# Tuning a minibinder against the pilin PefA

The target was PefA, a major pilin from Enterobacterales, and the binder was a 65-residue miniprotein. All structures and binding effects described here were computed, not measured.

Target sequence: MKKSIIASIIALGVLGGTAHAANEVTFLGSVSATTCDLTTSVNGAAQPNQVVQLGTVQANQPGNFVDFAMKPVDPNAQGCANLAQKTATVSWASAALDGEGFGATSGTATDAKVLVESVNSKNPGAVNANASTVDFEGAKLTTDGLQFKAKLKGGATEGDFKSVASFAVTYK

Starting design: QFIIFNILLYASDKDEKITEEELELGLKNIKKLMKRIMKEHGLKEIRYKVTYDGDNFKITAIRLQ

The binder's first strand lay between two target segments, pairing its backbone with Q50 to L54 on one side and F161 to V169 on the other. Binder I7 reached target F68 and W92, while binder L9 met target V52, F102 and V114. The binder's helix crossed target V164 and S166. Each trial below modified the template, meaning the best design so far.

1. S12L, E20L, L33F and A61W together were far inferior by the score. Binder S12 and E20 had hydrogen-bonded to target D160 and S4, and binder L33 had nestled against target A93 and F167. Lost polar groups or added bulk could be responsible, but no reliable pose emerged.

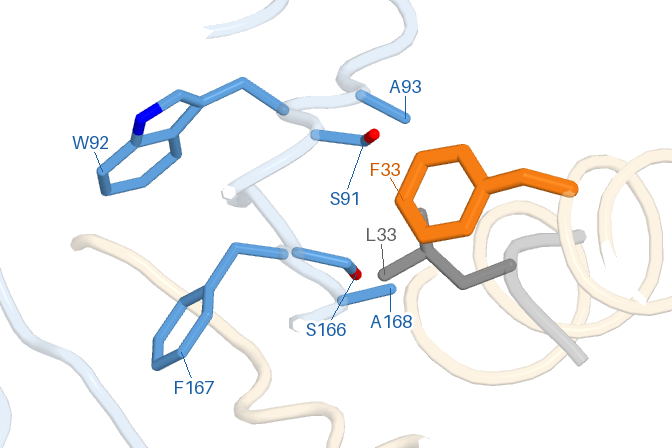
L33F, with the old side chain gray, the new one orange, and target residues including S91, A93 and F167 blue. Each close-up shows one of several predicted models, with close polar atoms joined by dashes; the description keeps to bonds found in a majority of the models.

2. Q1I, L9I, K35R and K49R left predicted binding about the same. The pose shifted, and position 9 left target F102 and V114 for V51 and V164. New contacts from binder L8 and Y10 may have compensated. The template stayed.

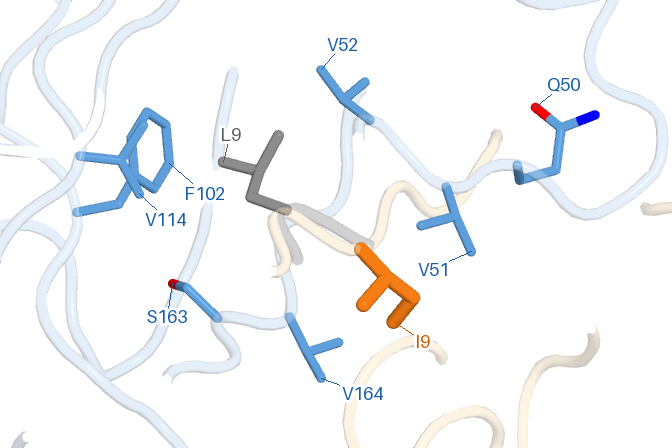
L9I with target V51, V52, F102 and V114.

3. L25K, G26A, R47Y and A61K were predicted to destabilize the complex. Binder L25 had covered target V164, and binder G26 had bonded through its backbone to target S166. Charge or bulk may suit that patch poorly, though the variant's placement was uncertain.

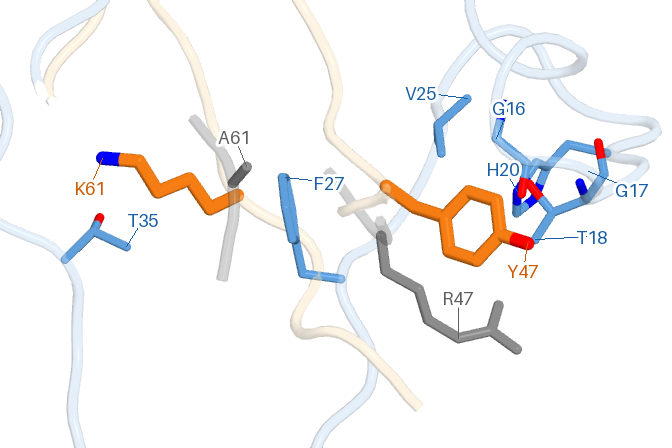
R47Y and A61K, overlaid on the template's pose, near target T18, H20 and T35.

4. With E20D and E22L, predicted binding was weaker. Leucine could not keep the salt bridge to target K162, and the shorter aspartate might not reach target S4. Without a dependable pose, both explanations were tentative.

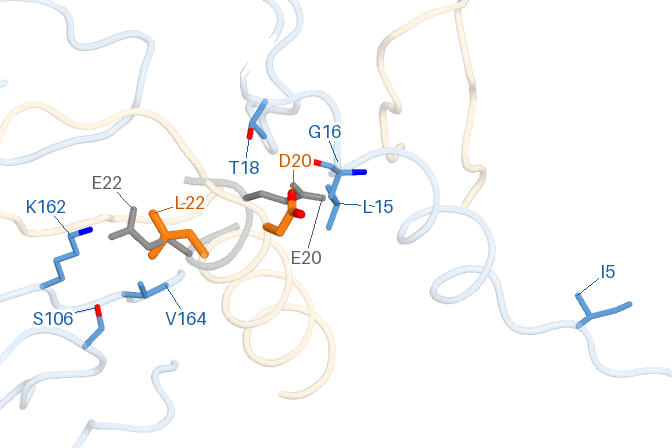
E22L and E20D with target I5, K162 and V164.

5. L9P, L27E, K35I and I62L were expected to hurt binding. The variant could not be placed reliably. Proline was a plausible culprit, since it lacks the amide hydrogen used in strand pairing and binder L9 had paired with target S163.

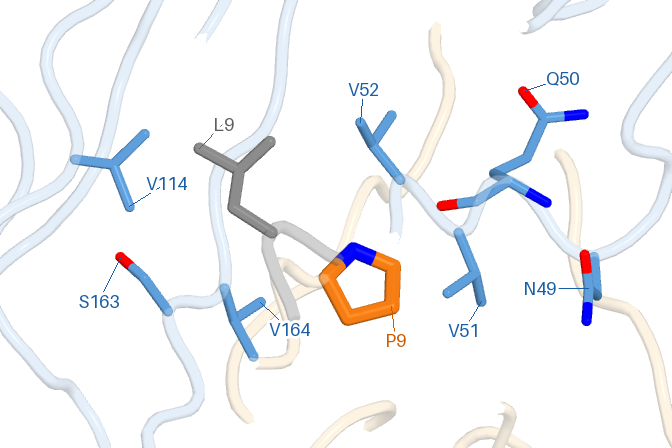
L9P, overlaid on the template's pose, near target V52, V114 and S163.

6. K31L made no real difference to the score and was not kept. Leucine rested on target L12 and L15 just as lysine had, suggesting that lysine's hydrocarbon stem already served that greasy patch.

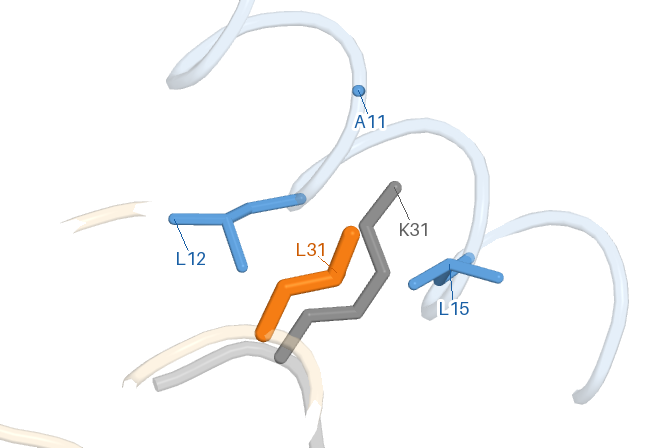
K31L beside target A11, L12 and L15.

7. L9P, N29R, I30M and K49L made predicted binding much weaker. Proline again interrupted the pairing strand, and arginine replaced a hydrogen-bond partner of target S166. No trustworthy pose was available to separate these possible causes.

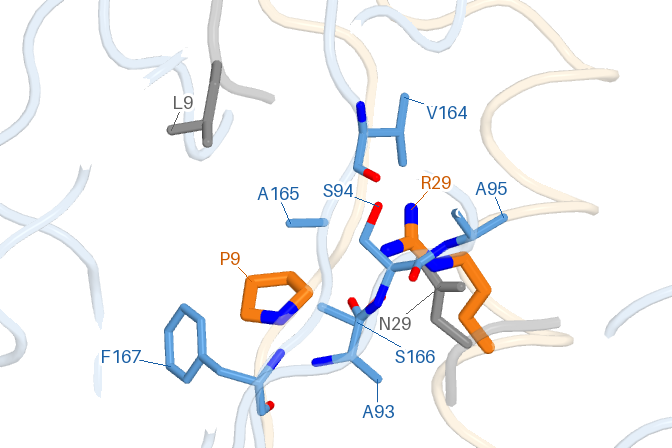
L9P and N29R, overlaid on the template's pose, near target A93, V164 and S166.

8. I4Y, Y10L, E22D and K49R were far superior by the score and gave a new template. The first strand slid by one residue. Binder L10 took over the pocket of target V52, F102 and V114, binder L8 met target F68 and W92, and binder Y4 lay against target L38 and F167 while hydrogen-bonding to T40. Binder D22 kept the bridge to target K162, and binder R49 touched target I10. The new register plausibly filled the hydrophobic groove better, but no single substitution could be credited.

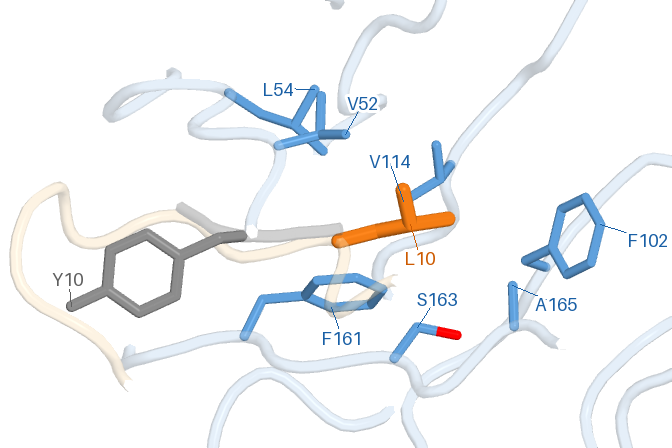
Y10L among target V52, F102, V114 and S163.

9. I7M was neutral by the score and was not adopted. Isoleucine had only grazed the target in this register, and methionine's new contact with target S166 apparently added little.

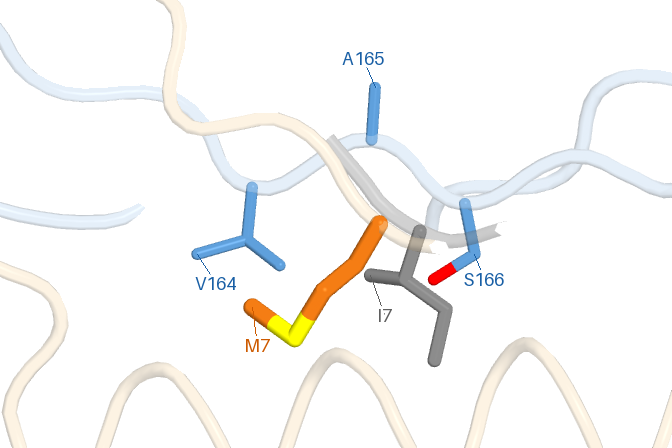
I7M beside target V164, A165 and S166.

10. L8V, L10Y, S12F and I30L were predicted to destabilize the complex. The strand moved again, putting binder Y10 against target F68 and W92, and binder F12 against target V52 and V114. The smaller V8 kept only target F167, and binder A11 lost its pairing with target L54, losses that may have outweighed the aromatic packing.

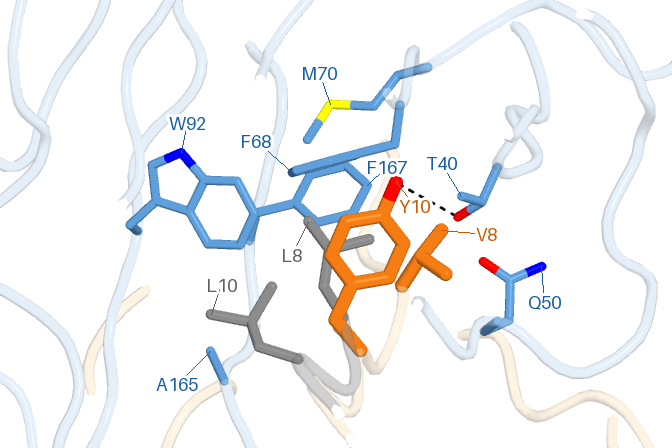
L10Y and L8V near target F68, W92 and F167, with the old binder overlaid on the new pose.

11. F2N was predicted to stabilize the complex and joined the template. Phenylalanine had simply leaned on target T34 and T35. Asparagine touched target T35 and Y171 and hydrogen-bonded to the backbone of C36 and G79, so a small amide seemed a better match for this polar site.

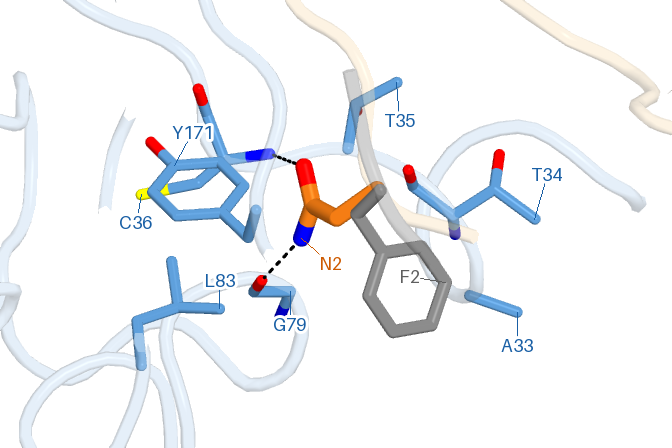
F2N with target T35, C36, G79 and Y171.

12. G26W was expected to hurt binding badly. Glycine had sat close enough for its backbone to bond to target S166, probably leaving no room for an indole ring. The model found no convincing arrangement.

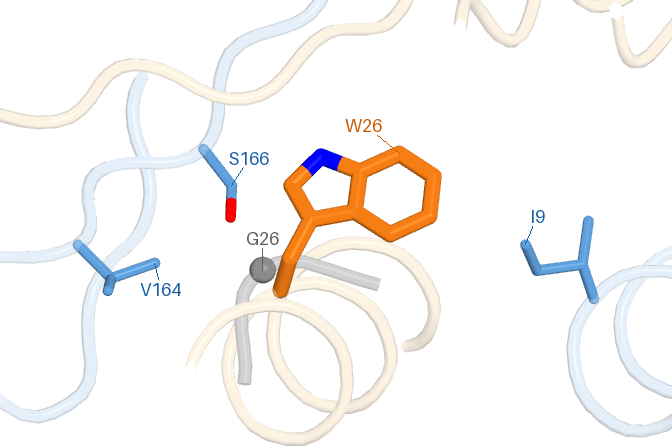
G26W near target I9, V164 and S166.

13. N2E with Y4T was inferior by the score. Glutamate kept the bond to target C36 but lost G79 and Y171. Threonine preserved backbone pairing with target V169 but gave up tyrosine's packing against target L38 and F167. Either loss could have mattered.

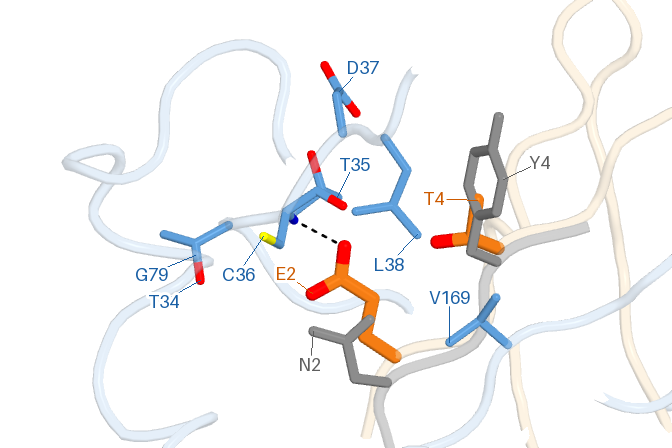
N2E and Y4T with target C36, L38, G79 and V169.

14. N2I, S12H, K35D and R49S gave much weaker predicted binding. Isoleucine could not make asparagine's bonds to target C36 and G79. Binder H12 kept its backbone pairing, but nearby E16 lost a salt bridge to target K162. Those polar losses may have contributed, as positions 35 and 49 hardly engaged the target.

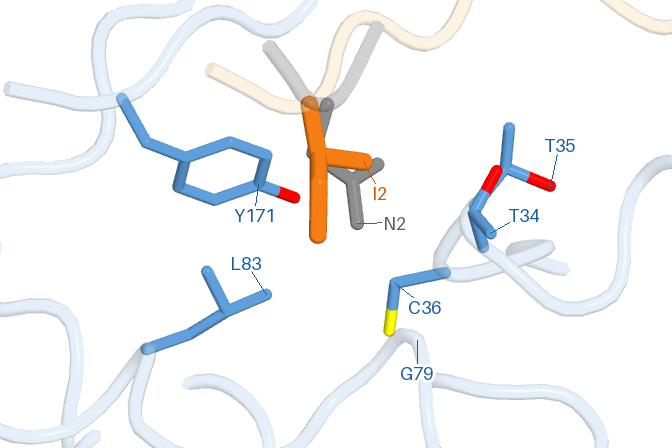
N2I with target T35, C36, G79 and Y171.

15. I3L and D13E were predicted to destabilize the complex severely. Binder I3 had rested on target T170, and binder D13 had sat near the like-charged target D160. The binder adopted a different pose in which neither replacement held a contact. The contacts did not explain why such mild changes moved it.

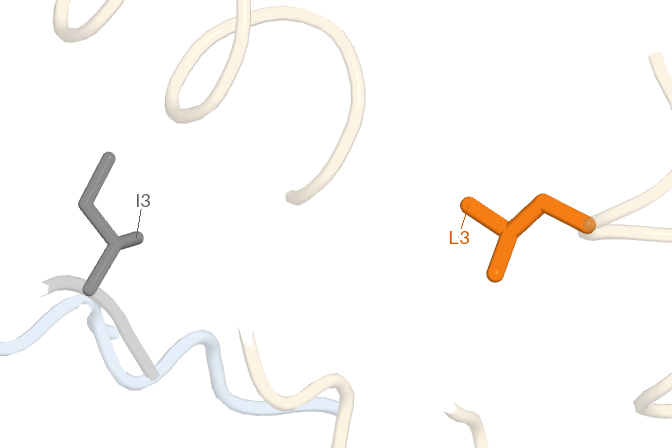
I3L, with the old binder overlaid on the new pose and no target residue close enough to draw.

16. L10Q and E20G were far inferior by the score. Glutamine abandoned target F102 and V114 for V51 and K162, and the pose shifted. Position 20 had no stable contact before or after, so a polar residue at the hydrophobic anchor was the likelier cause, though glycine may also have loosened the helix.

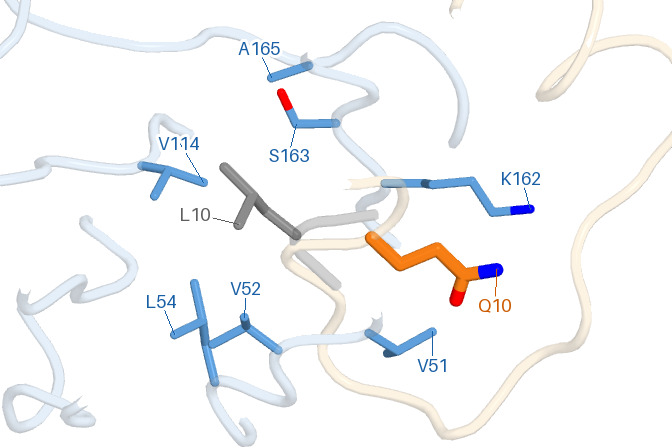
L10Q with target V51, V52, V114 and K162.

17. D22E left predicted binding essentially unchanged, and the template kept aspartate. Both acids bridged to target K162 and touched V164, suggesting that length mattered little here.

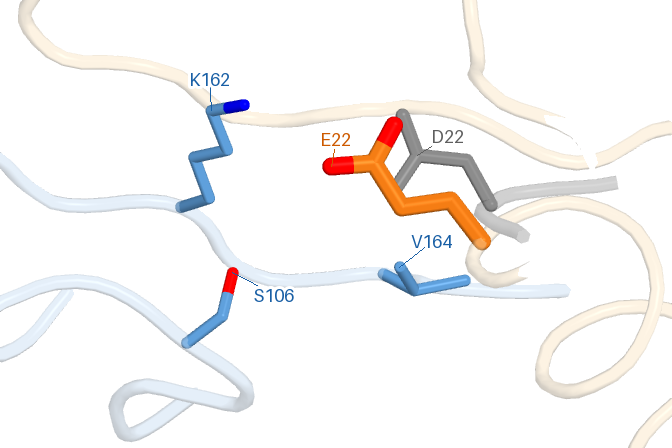
D22E beside target S106, K162 and V164.

18. R49K and L64I were expected to help binding, and both were kept. Arginine had only brushed the target, whereas lysine settled against target I6. Isoleucine reached target A33, where leucine had made no lasting contact. Either addition could explain the gain.

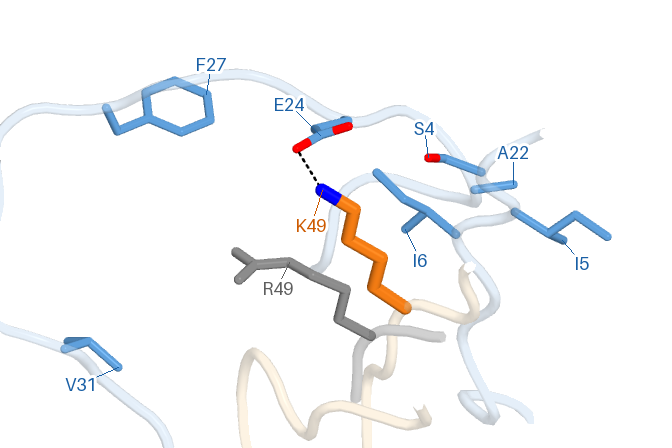
R49K with target I6, F27 and V31.

19. I62E scored about level with the template and was not retained. It gave up packing against target I6 and backbone pairing with A33, while binder N6 gained contact with target Q50. Why the losses cost so little was unclear.

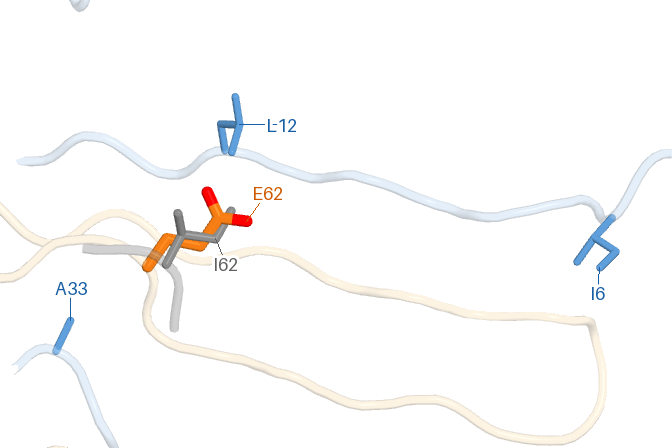
I62E near target I6, L12 and A33.

The best design came from trial 18, with predicted binding far stronger than at the start and a confidently modelled interface. It carried F2N, I4Y, Y10L, E22D and L64I, position 49 having returned to lysine.

Final design: QNIYFNILLLASDKDEKITEEDLELGLKNIKKLMKRIMKEHGLKEIRYKVTYDGDNFKITAIRIQ

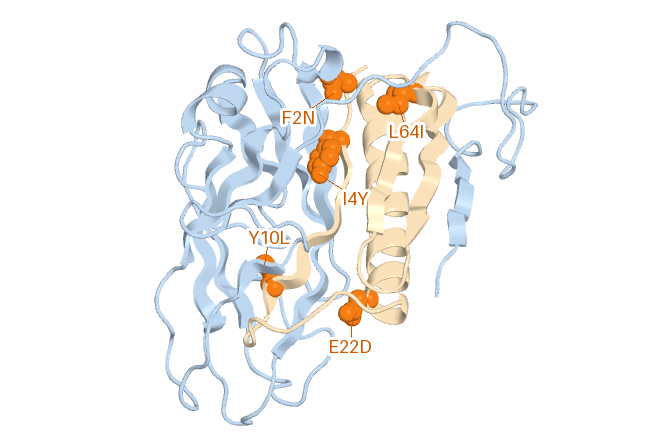
The final complex, with the target pale blue, the binder pale orange and side chains that differ from the start as orange spheres.

Against PefA, the predictions favored a strand paired along both edges, with alternating side chains filling a hydrophobic groove. That meant tyrosine at binder position 4 against target L38 and F167, leucine at 8 against target F68 and W92, and leucine at 10 against target V52, F102 and V114.

Around that core, they favored asparagine at 2 for hydrogen bonds to the target backbone, either acid at 22 for target K162, and glycine at 26 where the helix approached target S166. Lysine at 49 and isoleucine at 64 together added peripheral packing. Changes to avoid, several seen only in combination, were proline in the pairing strand, a polar residue at 10, smaller side chains at 4 or 8, bulk at 26 and loss of the amide at 2.